# Substitutions at the interface between a nanobody and a YokE-like PH domain

The surface covered by this nanobody (VHH) lay mainly on the β-strands of a YokE-like PH domain-containing protein from *Paenisporosarcina*, where aromatic and aliphatic side chains sat among charged ones. All structures and binding effects described here were computed and would need confirming by experiment.

Target sequence: MNKEQHAMIVYTEVERKIDFYYKLQKIATHHELTITSENVTTARTKFTLNQVLDVSYRPFSSEAGILYLHTNQGVFPFNIHSNPQTFIDTFRSFK

Starting nanobody: EVQLVESGGGVVQPGGSLRLSCVASRITVRLRSVAWYRQTPGNQRDWLATISFFGDKFYADSVKGRFTVSRDNAKNTVYLQMNSLRPEDTALYYCRDFDDDYWGQGTLVTVSS

Folding the sequences together gives this model.
């Protein structure tokens, strides 16, 4: 029986697509950023917890900001629209 | 299809400087959070620097103090200023906007003694 703590936060991604009229369309999609004792998982990548060196946050309004994953493969920004404190606290509990 | 276009590469002596540029292939695409990478033959791409939409800047330890990422919103361009270049900086350099999945052709930097 595994003990597992995890948290999840929703982030948005604006995809840029060329429609059949050759016009740029912008489509917002929602994705999950999740953390367990072993992994941090994005829509595009699964990092081991050791690969993620830090998580930081830059607010730009009362309810929106950019969450940064600092990894051995780079710093990855995530546009969030909720309070990231539980996610950050959970990450730090696994240090 | 939207691509980022890197330019400004070339041949430079050790200790020299180059400024690389990153623009979107389409004029209507506004650059947001952009990262620079480099790649040598047979190796994975190495992350170098990230500049966020709001201007936060992050650097790999290997380039801190020598490379500076910046942006000019009027030109919709992200730059990588590379100073004190060394032979080990010889690589193909790429930029990437984190909202897109596409890699450009890259721009070649050769630092030769």
């Amino acid at each position: 029986m595994n003990k597992e703590q995890h948290a999840m936060i929703v982030y948005t991604e604006v995809e840029r697509k060329i429609d059949f009229y050759y016009k740029l369309q912008k489509i917002a999609t929602h994705h999950e950023l999740t953390i367990t004792s072993e992994n941090v998982t994005t829509a595009r990548t699964k990092f081991t917890l050791n690969q993620v060196l830090d998580v930081s946050y830059r607010p730009f309004s009362s309810e929106a900001g950019i969450l940064y994953l600092h990894t051995n493969q780079g710093v990855f920004p995530f546009n969030i629209h909720s309070n990231p404190q539980t996610f950050i606290d959970t990450f730090r509990s696994f240090k | 299809e939207v691509q980022l276009v890197e330019s400004g590469g070339g041949v430079v002596q050790p200790g020299g400087s180059l400024r690389l540029s990153c623009v979107a292939s389409r004029i209507t695409v506004r650059l947001r959070s952009v990262a620079w990478y480099r790649q040598t033959p047979g190796n994975q791409r190495d992350w170098l620097a990230t500049i966020s939409f709001f201007g936060d800047k992050f650097y790999a330890d290997s380039v801190k103090g020598r490379f500076t990422v910046s942006r000019d919103n009027a030109k919709n361009t992200v730059y990588l200023q590379m100073n004190s270049l060394r032979p080990e900086d010889t690589a193909l350099y790429y930029c990437r906007d984190f909202d897109d999945d596409y890699w450009g052709q890259g721009t070649l930097v050769t630092v030769s003694s």

Residues are numbered sequentially along each chain, not by an antibody scheme. At the start, the binder's CDR2 and framework covered the region around target F60, Y68 and V75. CDR1 lay against target R16, while CDR3 touched target F76 and P77 and formed salt bridges with R16 and R44. All substitutions were in the binder.

## 1. S33G+F54V+D100L

Binding after S33G+F54V+D100L was predicted to be better than that of the starting design, making this the running best. In CDR2, V54 retained the phenylalanine's contacts with target F60 and I66 and added R58. G33 in CDR1 gave up target P77, and L100 in CDR3 gave up the salt bridge to target R16. Binder F53 now met target F60, so a closer CDR2 fit may have outweighed these losses.

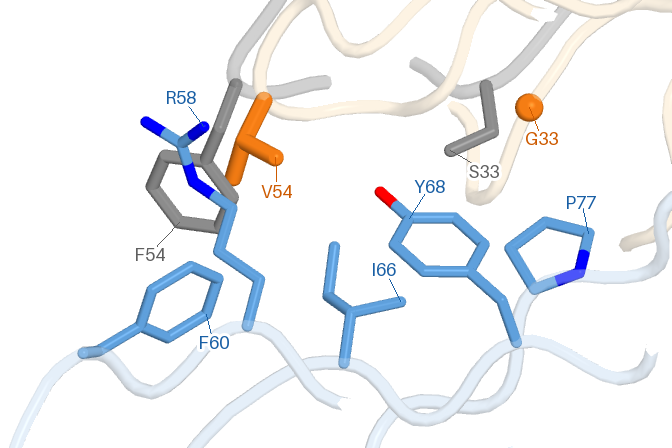
F54V and S33G with target R58, F60, I66 and P77, showing old side chains in gray, new ones in orange and target residues in blue. The close-ups each come from a single predicted structure, whose polar contacts are dashed; only those that persist from model to model count as bonds in the text.

## 2. T28Y+L31E+F98I+L100Y

The T28Y+L31E+F98I+L100Y variant was expected to bind far less strongly than the running best. The pose shifted, with binder E31 forming a salt bridge to target R16 and Y100 reaching target E15. In CDR3, I98 kept target P77 but lost F76, an aromatic contact that the new interactions may not have replaced.

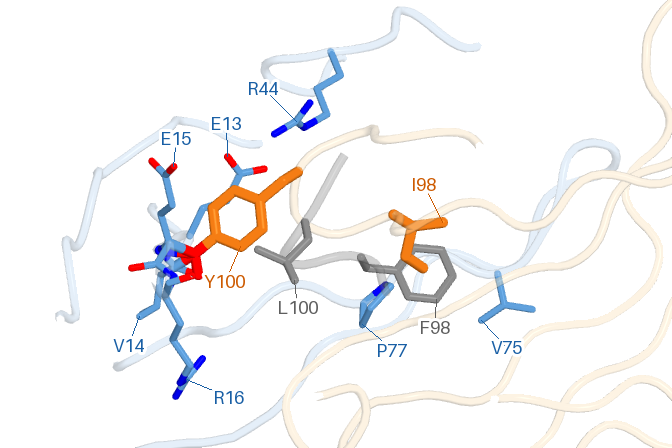
F98I and L100Y with target E15, R16 and P77.

## 3. L31F+S52G+F53N+D56E

L31F+S52G+F53N+D56E led to a large loss of predicted affinity. The binder could not be placed reliably, so its new contacts were unknown. Previously, binder S52 and D56 had hydrogen-bonded to target Y68, D56 had paired with target R58, and F53 had rested on target F60. Changing them together may have unseated CDR2.

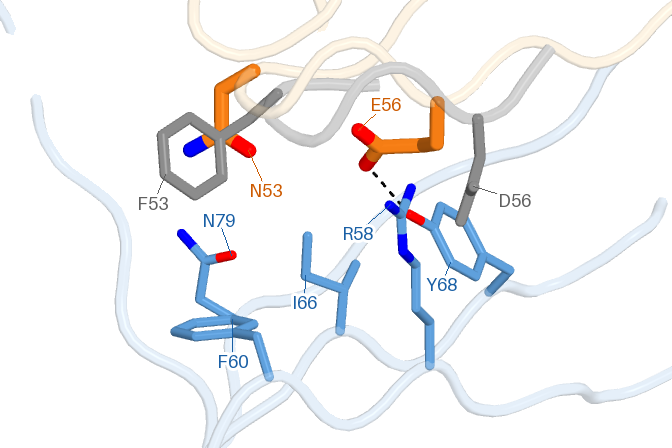
D56E and F53N with target R58, F60 and Y68.

## 4. I27D+L100M

With I27D+L100M in place, the running best remained by far the better predicted binder. In CDR1, I27 had lain against target L24, whereas D27 found no lasting partner, consistent with a carboxylate being ill suited to a hydrophobic contact. Neither leucine nor methionine at position 100 steadily engaged the target. Binder T50 also lost its hydrogen bond to the backbone of target V75.

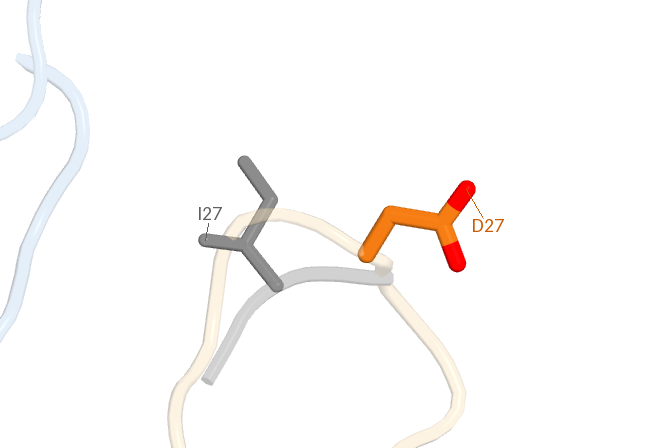
I27D, with the old binder laid onto the new pose and no target residue near enough to draw.

## 5. G33I+F98H+L100W+D101Y

For G33I+F98H+L100W+D101Y, computed affinity worsened greatly, and no dependable pose emerged. The substitutions removed the F98 phenyl ring from target F76 and P77, along with the D101 charge that had paired with target R44. They also added bulk at binder positions 33 and 100, leaving several possible causes.

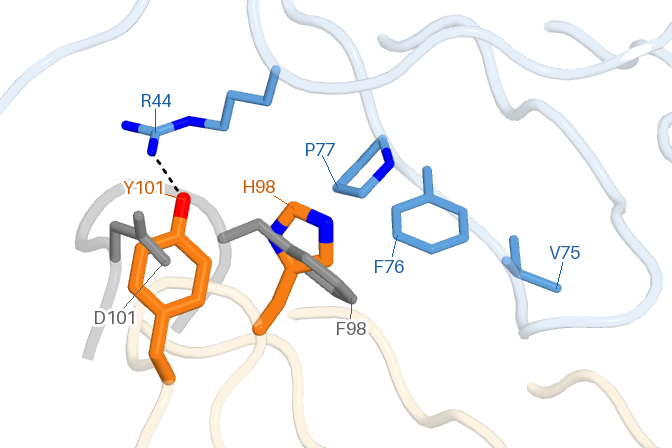
F98H and D101Y with target R44, F76 and P77.

## 6. R30D+F53Q+F98Q+D99L

Modelled binding after R30D+F53Q+F98Q+D99L was better than that of design 1, which it replaced as the running best. In a shifted pose, binder D30 formed a salt bridge with target R16, where arginine had made a backbone hydrogen bond. L99 removed a negative charge beside target E13 and lay against E13 and E15.

Binder Q53 left target F60 for I66 and P77 and hydrogen-bonded to N79, while Q98 kept target F76 and bonded to the P77 backbone. Better charge matching and the new amide hydrogen bonds plausibly both helped, although no substitution was tested alone.

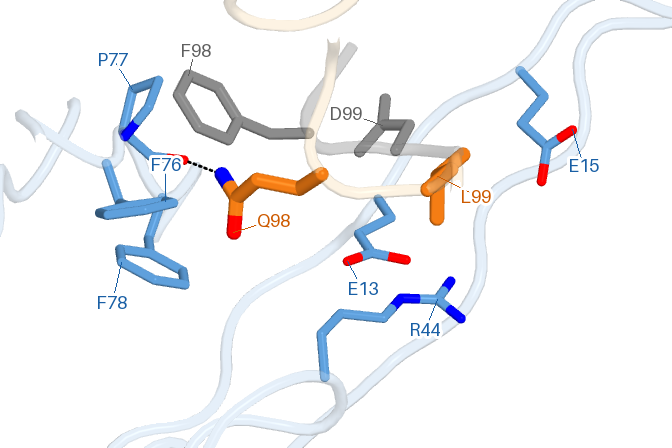
D99L and F98Q with target E13, E15, F76 and P77, the old binder laid onto the new pose.

## 7. R26Q+L31G+S52R

The R26Q+L31G+S52R variant was predicted to bind much less strongly than design 6, and its placement was uncertain. Binder R26 had only grazed target R16, but L31 had lain across target V14, E15 and R16, a surface glycine has no side chain to cover. Arginine may also have been too large for the site of S52 against target Y68 and P77.

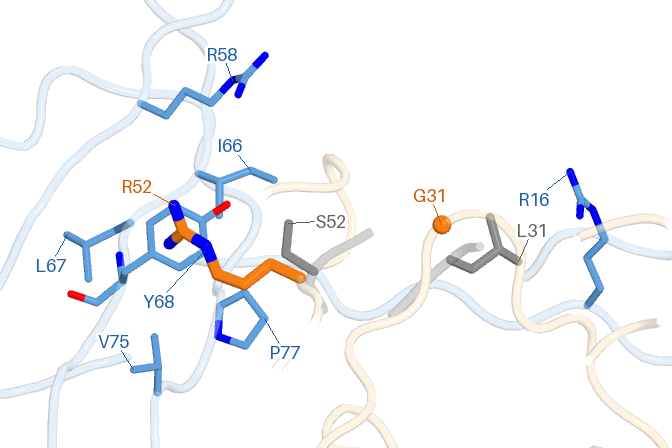
S52R and L31G with target R16, Y68 and P77, the variant laid onto the earlier pose.

## 8. L31F+G33Y+V54I

L31F+G33Y+V54I brought a steep fall in predicted affinity. Binder F31 lost the leucine's hold on target V14, E15 and R16, while I54 kept the valine's partners. Y33 reached target P77 and N79, but binder Q53 lost P77 and T50 lost its bond to target V75. The added rings may have displaced their neighbours.

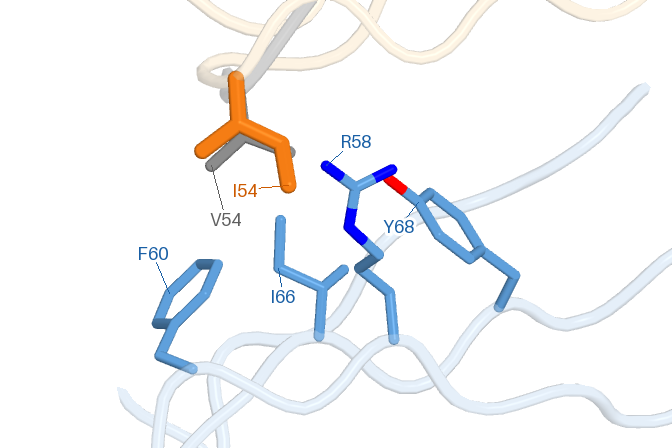
V54I with target R58, F60 and I66.

## 9. L31F+D56Q

When L31F+D56Q was introduced, the running best stayed far ahead in modelled binding. No trustworthy pose was obtained. A neutral glutamine could not reproduce the salt bridge from binder D56 to target R58, but the ring replacing L31 may equally have been responsible.

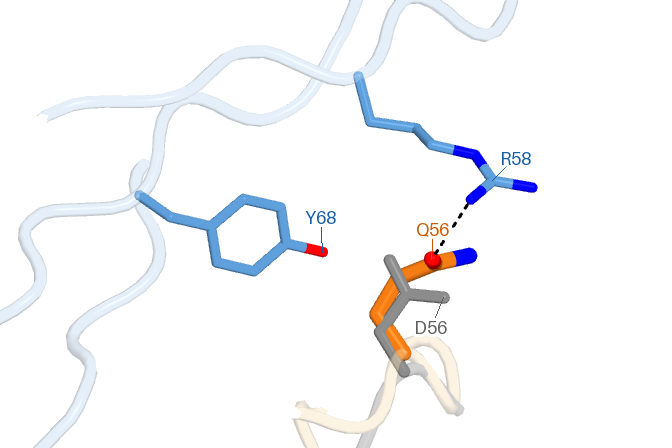
D56Q with target R58 and Y68.

## 10. T28S+S52A

With T28S+S52A, computed affinity improved over design 6, and both substitutions were carried forward. In CDR1, threonine had only brushed target R16, whereas S28 hydrogen-bonded to target E15 and R16, with its backbone also bonding to E15. In CDR2, A52 gave up the hydrogen bond to target Y68 but stayed against Y68 and P77. The CDR1 bonds offered the likelier explanation, though the substitutions were not separated.

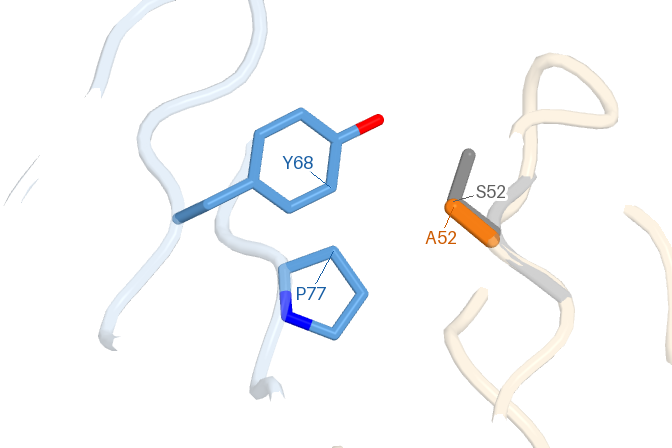
S52A with target Y68 and P77.

## 11. L31F+A52S+Q53N

Binding after L31F+A52S+Q53N was predicted to be far worse than that of design 10. Binder S52 regained its bond to target Y68. The shorter N53 still bonded to target N79 but no longer met I66 or P77, and F31 retained only target V14. Binder S28 and R32 lost hydrogen bonds to target E15 and V14, respectively, suggesting that CDR1 had loosened.

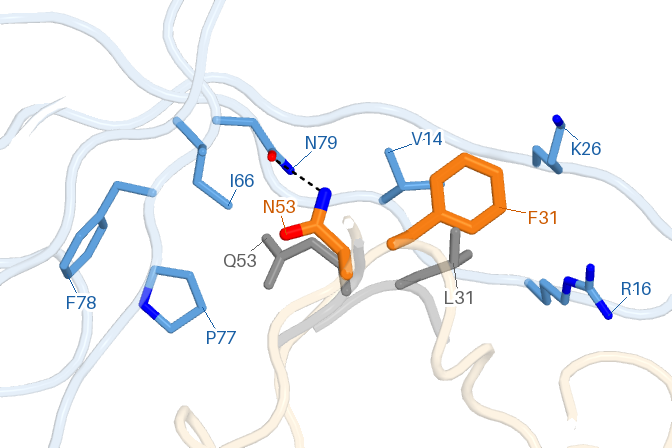
L31F and Q53N with target V14, R16, I66, P77 and N79.

## 12. G33S+Q53M+V54F

The G33S+Q53M+V54F variant was expected to bind much more weakly than the running best. Binder S33 settled against target P77, but M53 kept only target I66, and F54 lost target R58. In CDR1, the S28 bonds to target E15 and the D30 salt bridge disappeared, so the disturbance apparently spread beyond the substituted sites.

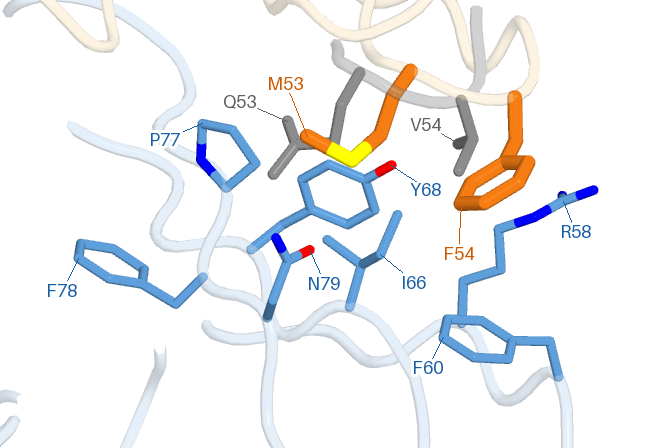
V54F and Q53M with target R58, F60, I66 and N79.

## 13. S28H+D30V+L31Q

S28H+D30V+L31Q produced a large predicted affinity loss. Binder H28 leaned on target R16 without the serine's hydrogen bonds, V30 had no charge to pair with it, and Q31 only skimmed it. CDR1 thus lost both polar and nonpolar contacts, which probably accounted for much of the decline.

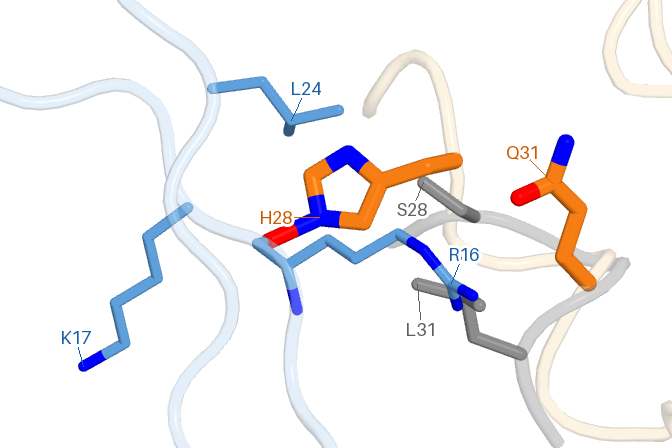
L31Q and S28H with target R16, K17 and L24, the old binder laid onto the new pose.

## 14. D30V+Q53I

With D30V+Q53I applied, the running best was still much the stronger predicted binder. Neither hydrophobic replacement held a steady contact, so the salt bridge to target R16 and the interactions with target I66, P77 and N79 were gone. The pose shifted and binder S28 lost its hydrogen bonds, suggesting that the replaced polar residues had helped position the loops.

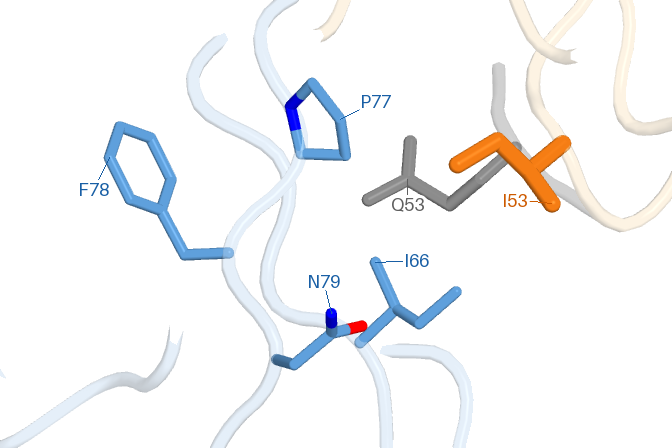
Q53I with target I66, P77 and N79.

## 15. Q53M+R96L

For Q53M+R96L, modelled affinity worsened sharply. Binder M53 spread over target I66, P77, F78 and N79 but made no hydrogen bond. In CDR3, the shorter L96 lost the arginine's contact with target F76. Broader packing at position 53 apparently did not compensate for these losses.

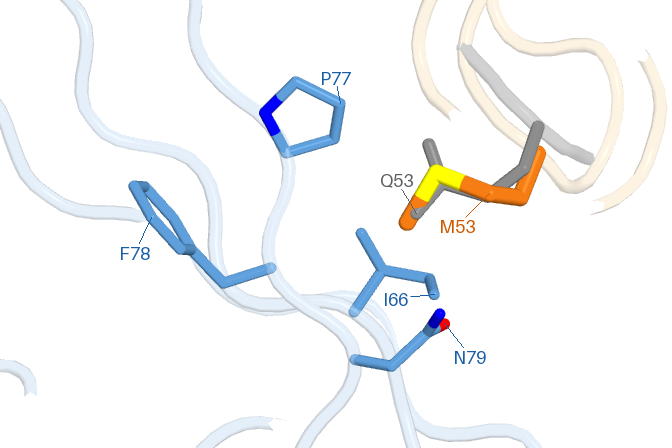
Q53M with target I66, P77, F78 and N79.

## 16. Q53Y+V54H+Q98F+L100D

Computed binding after Q53Y+V54H+Q98F+L100D was far worse than that of the running best. Binder Y53 and F98 still touched the target but lacked the glutamines' hydrogen bonds to target N79 and the V75 backbone. H54 lost target R58, and D100 left target E13, perhaps through charge repulsion. Aromatic packing seemed a poor exchange for the amide bonds to the target.

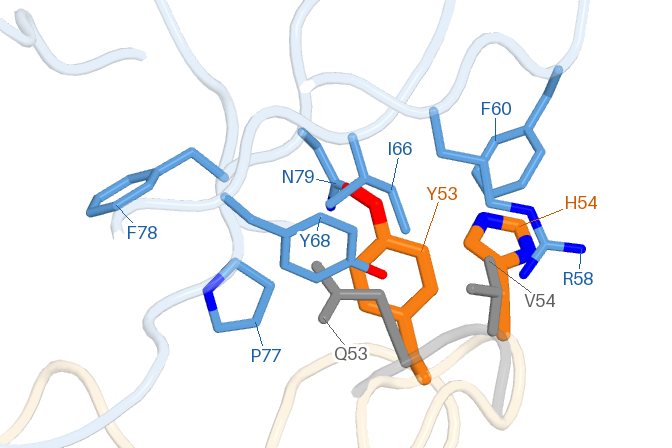
Q53Y and V54H with target R58, F60, I66 and N79.

## 17. G33K+L99I+L100F

The G33K+L99I+L100F variant was predicted to bind far less strongly than the running best and could not be positioned with confidence. Binder L99 had rested on target Y11 and E13, and L100 on E13. Reshaping these side chains, or crowding target P77 with lysine at binder position 33, may have spoiled the fit.

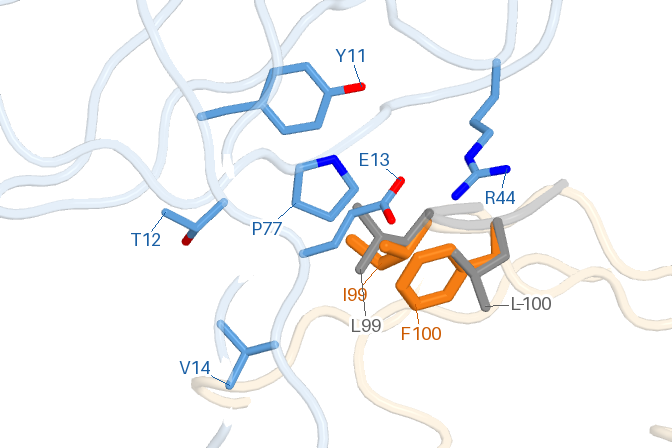
L99I and L100F with target Y11 and E13, the variant laid onto the earlier pose.

## The best design and the target's preferences

Design 10 was the best overall, with a confidently modelled interface and far better predicted binding than the start. It carried T28S+R30D+S33G+S52A+F53Q+F54V+F98Q+D99L+D100L, accumulated in designs 1, 6 and 10.

Final nanobody: EVQLVESGGGVVQPGGSLRLSCVASRISVDLRGVAWYRQTPGNQRDWLATIAQVGDKFYADSVKGRFTVSRDNAKNTVYLQMNSLRPEDTALYYCRDQLLDYWGQGTLVTVSS

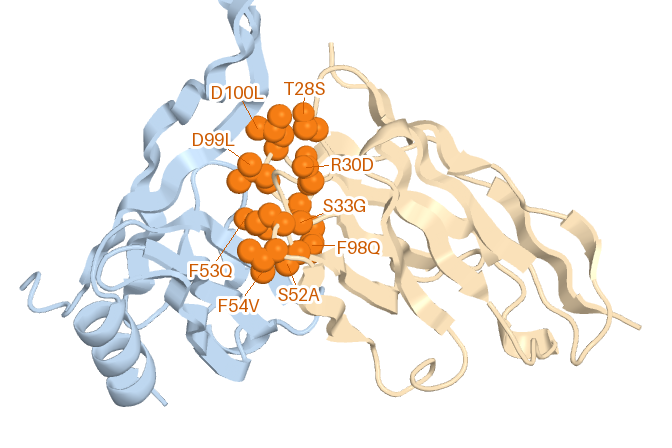
The final complex, with the target in pale blue, the binder in pale orange and side chains differing from the start as orange spheres.

Because substitutions always came in groups, preferences at single positions remained inferences. Along target V14 to R16, the predictions favored a small hydrogen-bonding serine at binder position 28, an acid at 30 and leucine at 31, with binder R32 pairing with target E15.

In CDR2, they favored a small residue at 52 against target Y68 and P77, glutamine at 53 to combine packing with a bond to target N79, valine at 54, and aspartate at 56 for target R58 and Y68. The unchanged binder residues Y37, W47, T50 and F58 held target Q73 to V75. In CDR3, the favored arrangement placed R96 and a hydrogen-bonding Q98 against target F76, and leucines at 99 and 100 beside target E13.

The predictions argued against acids near target E13, phenylalanine at binder position 31, bulk at 33, and hydrophobic replacements for the binder's D30, Q53 and Q98.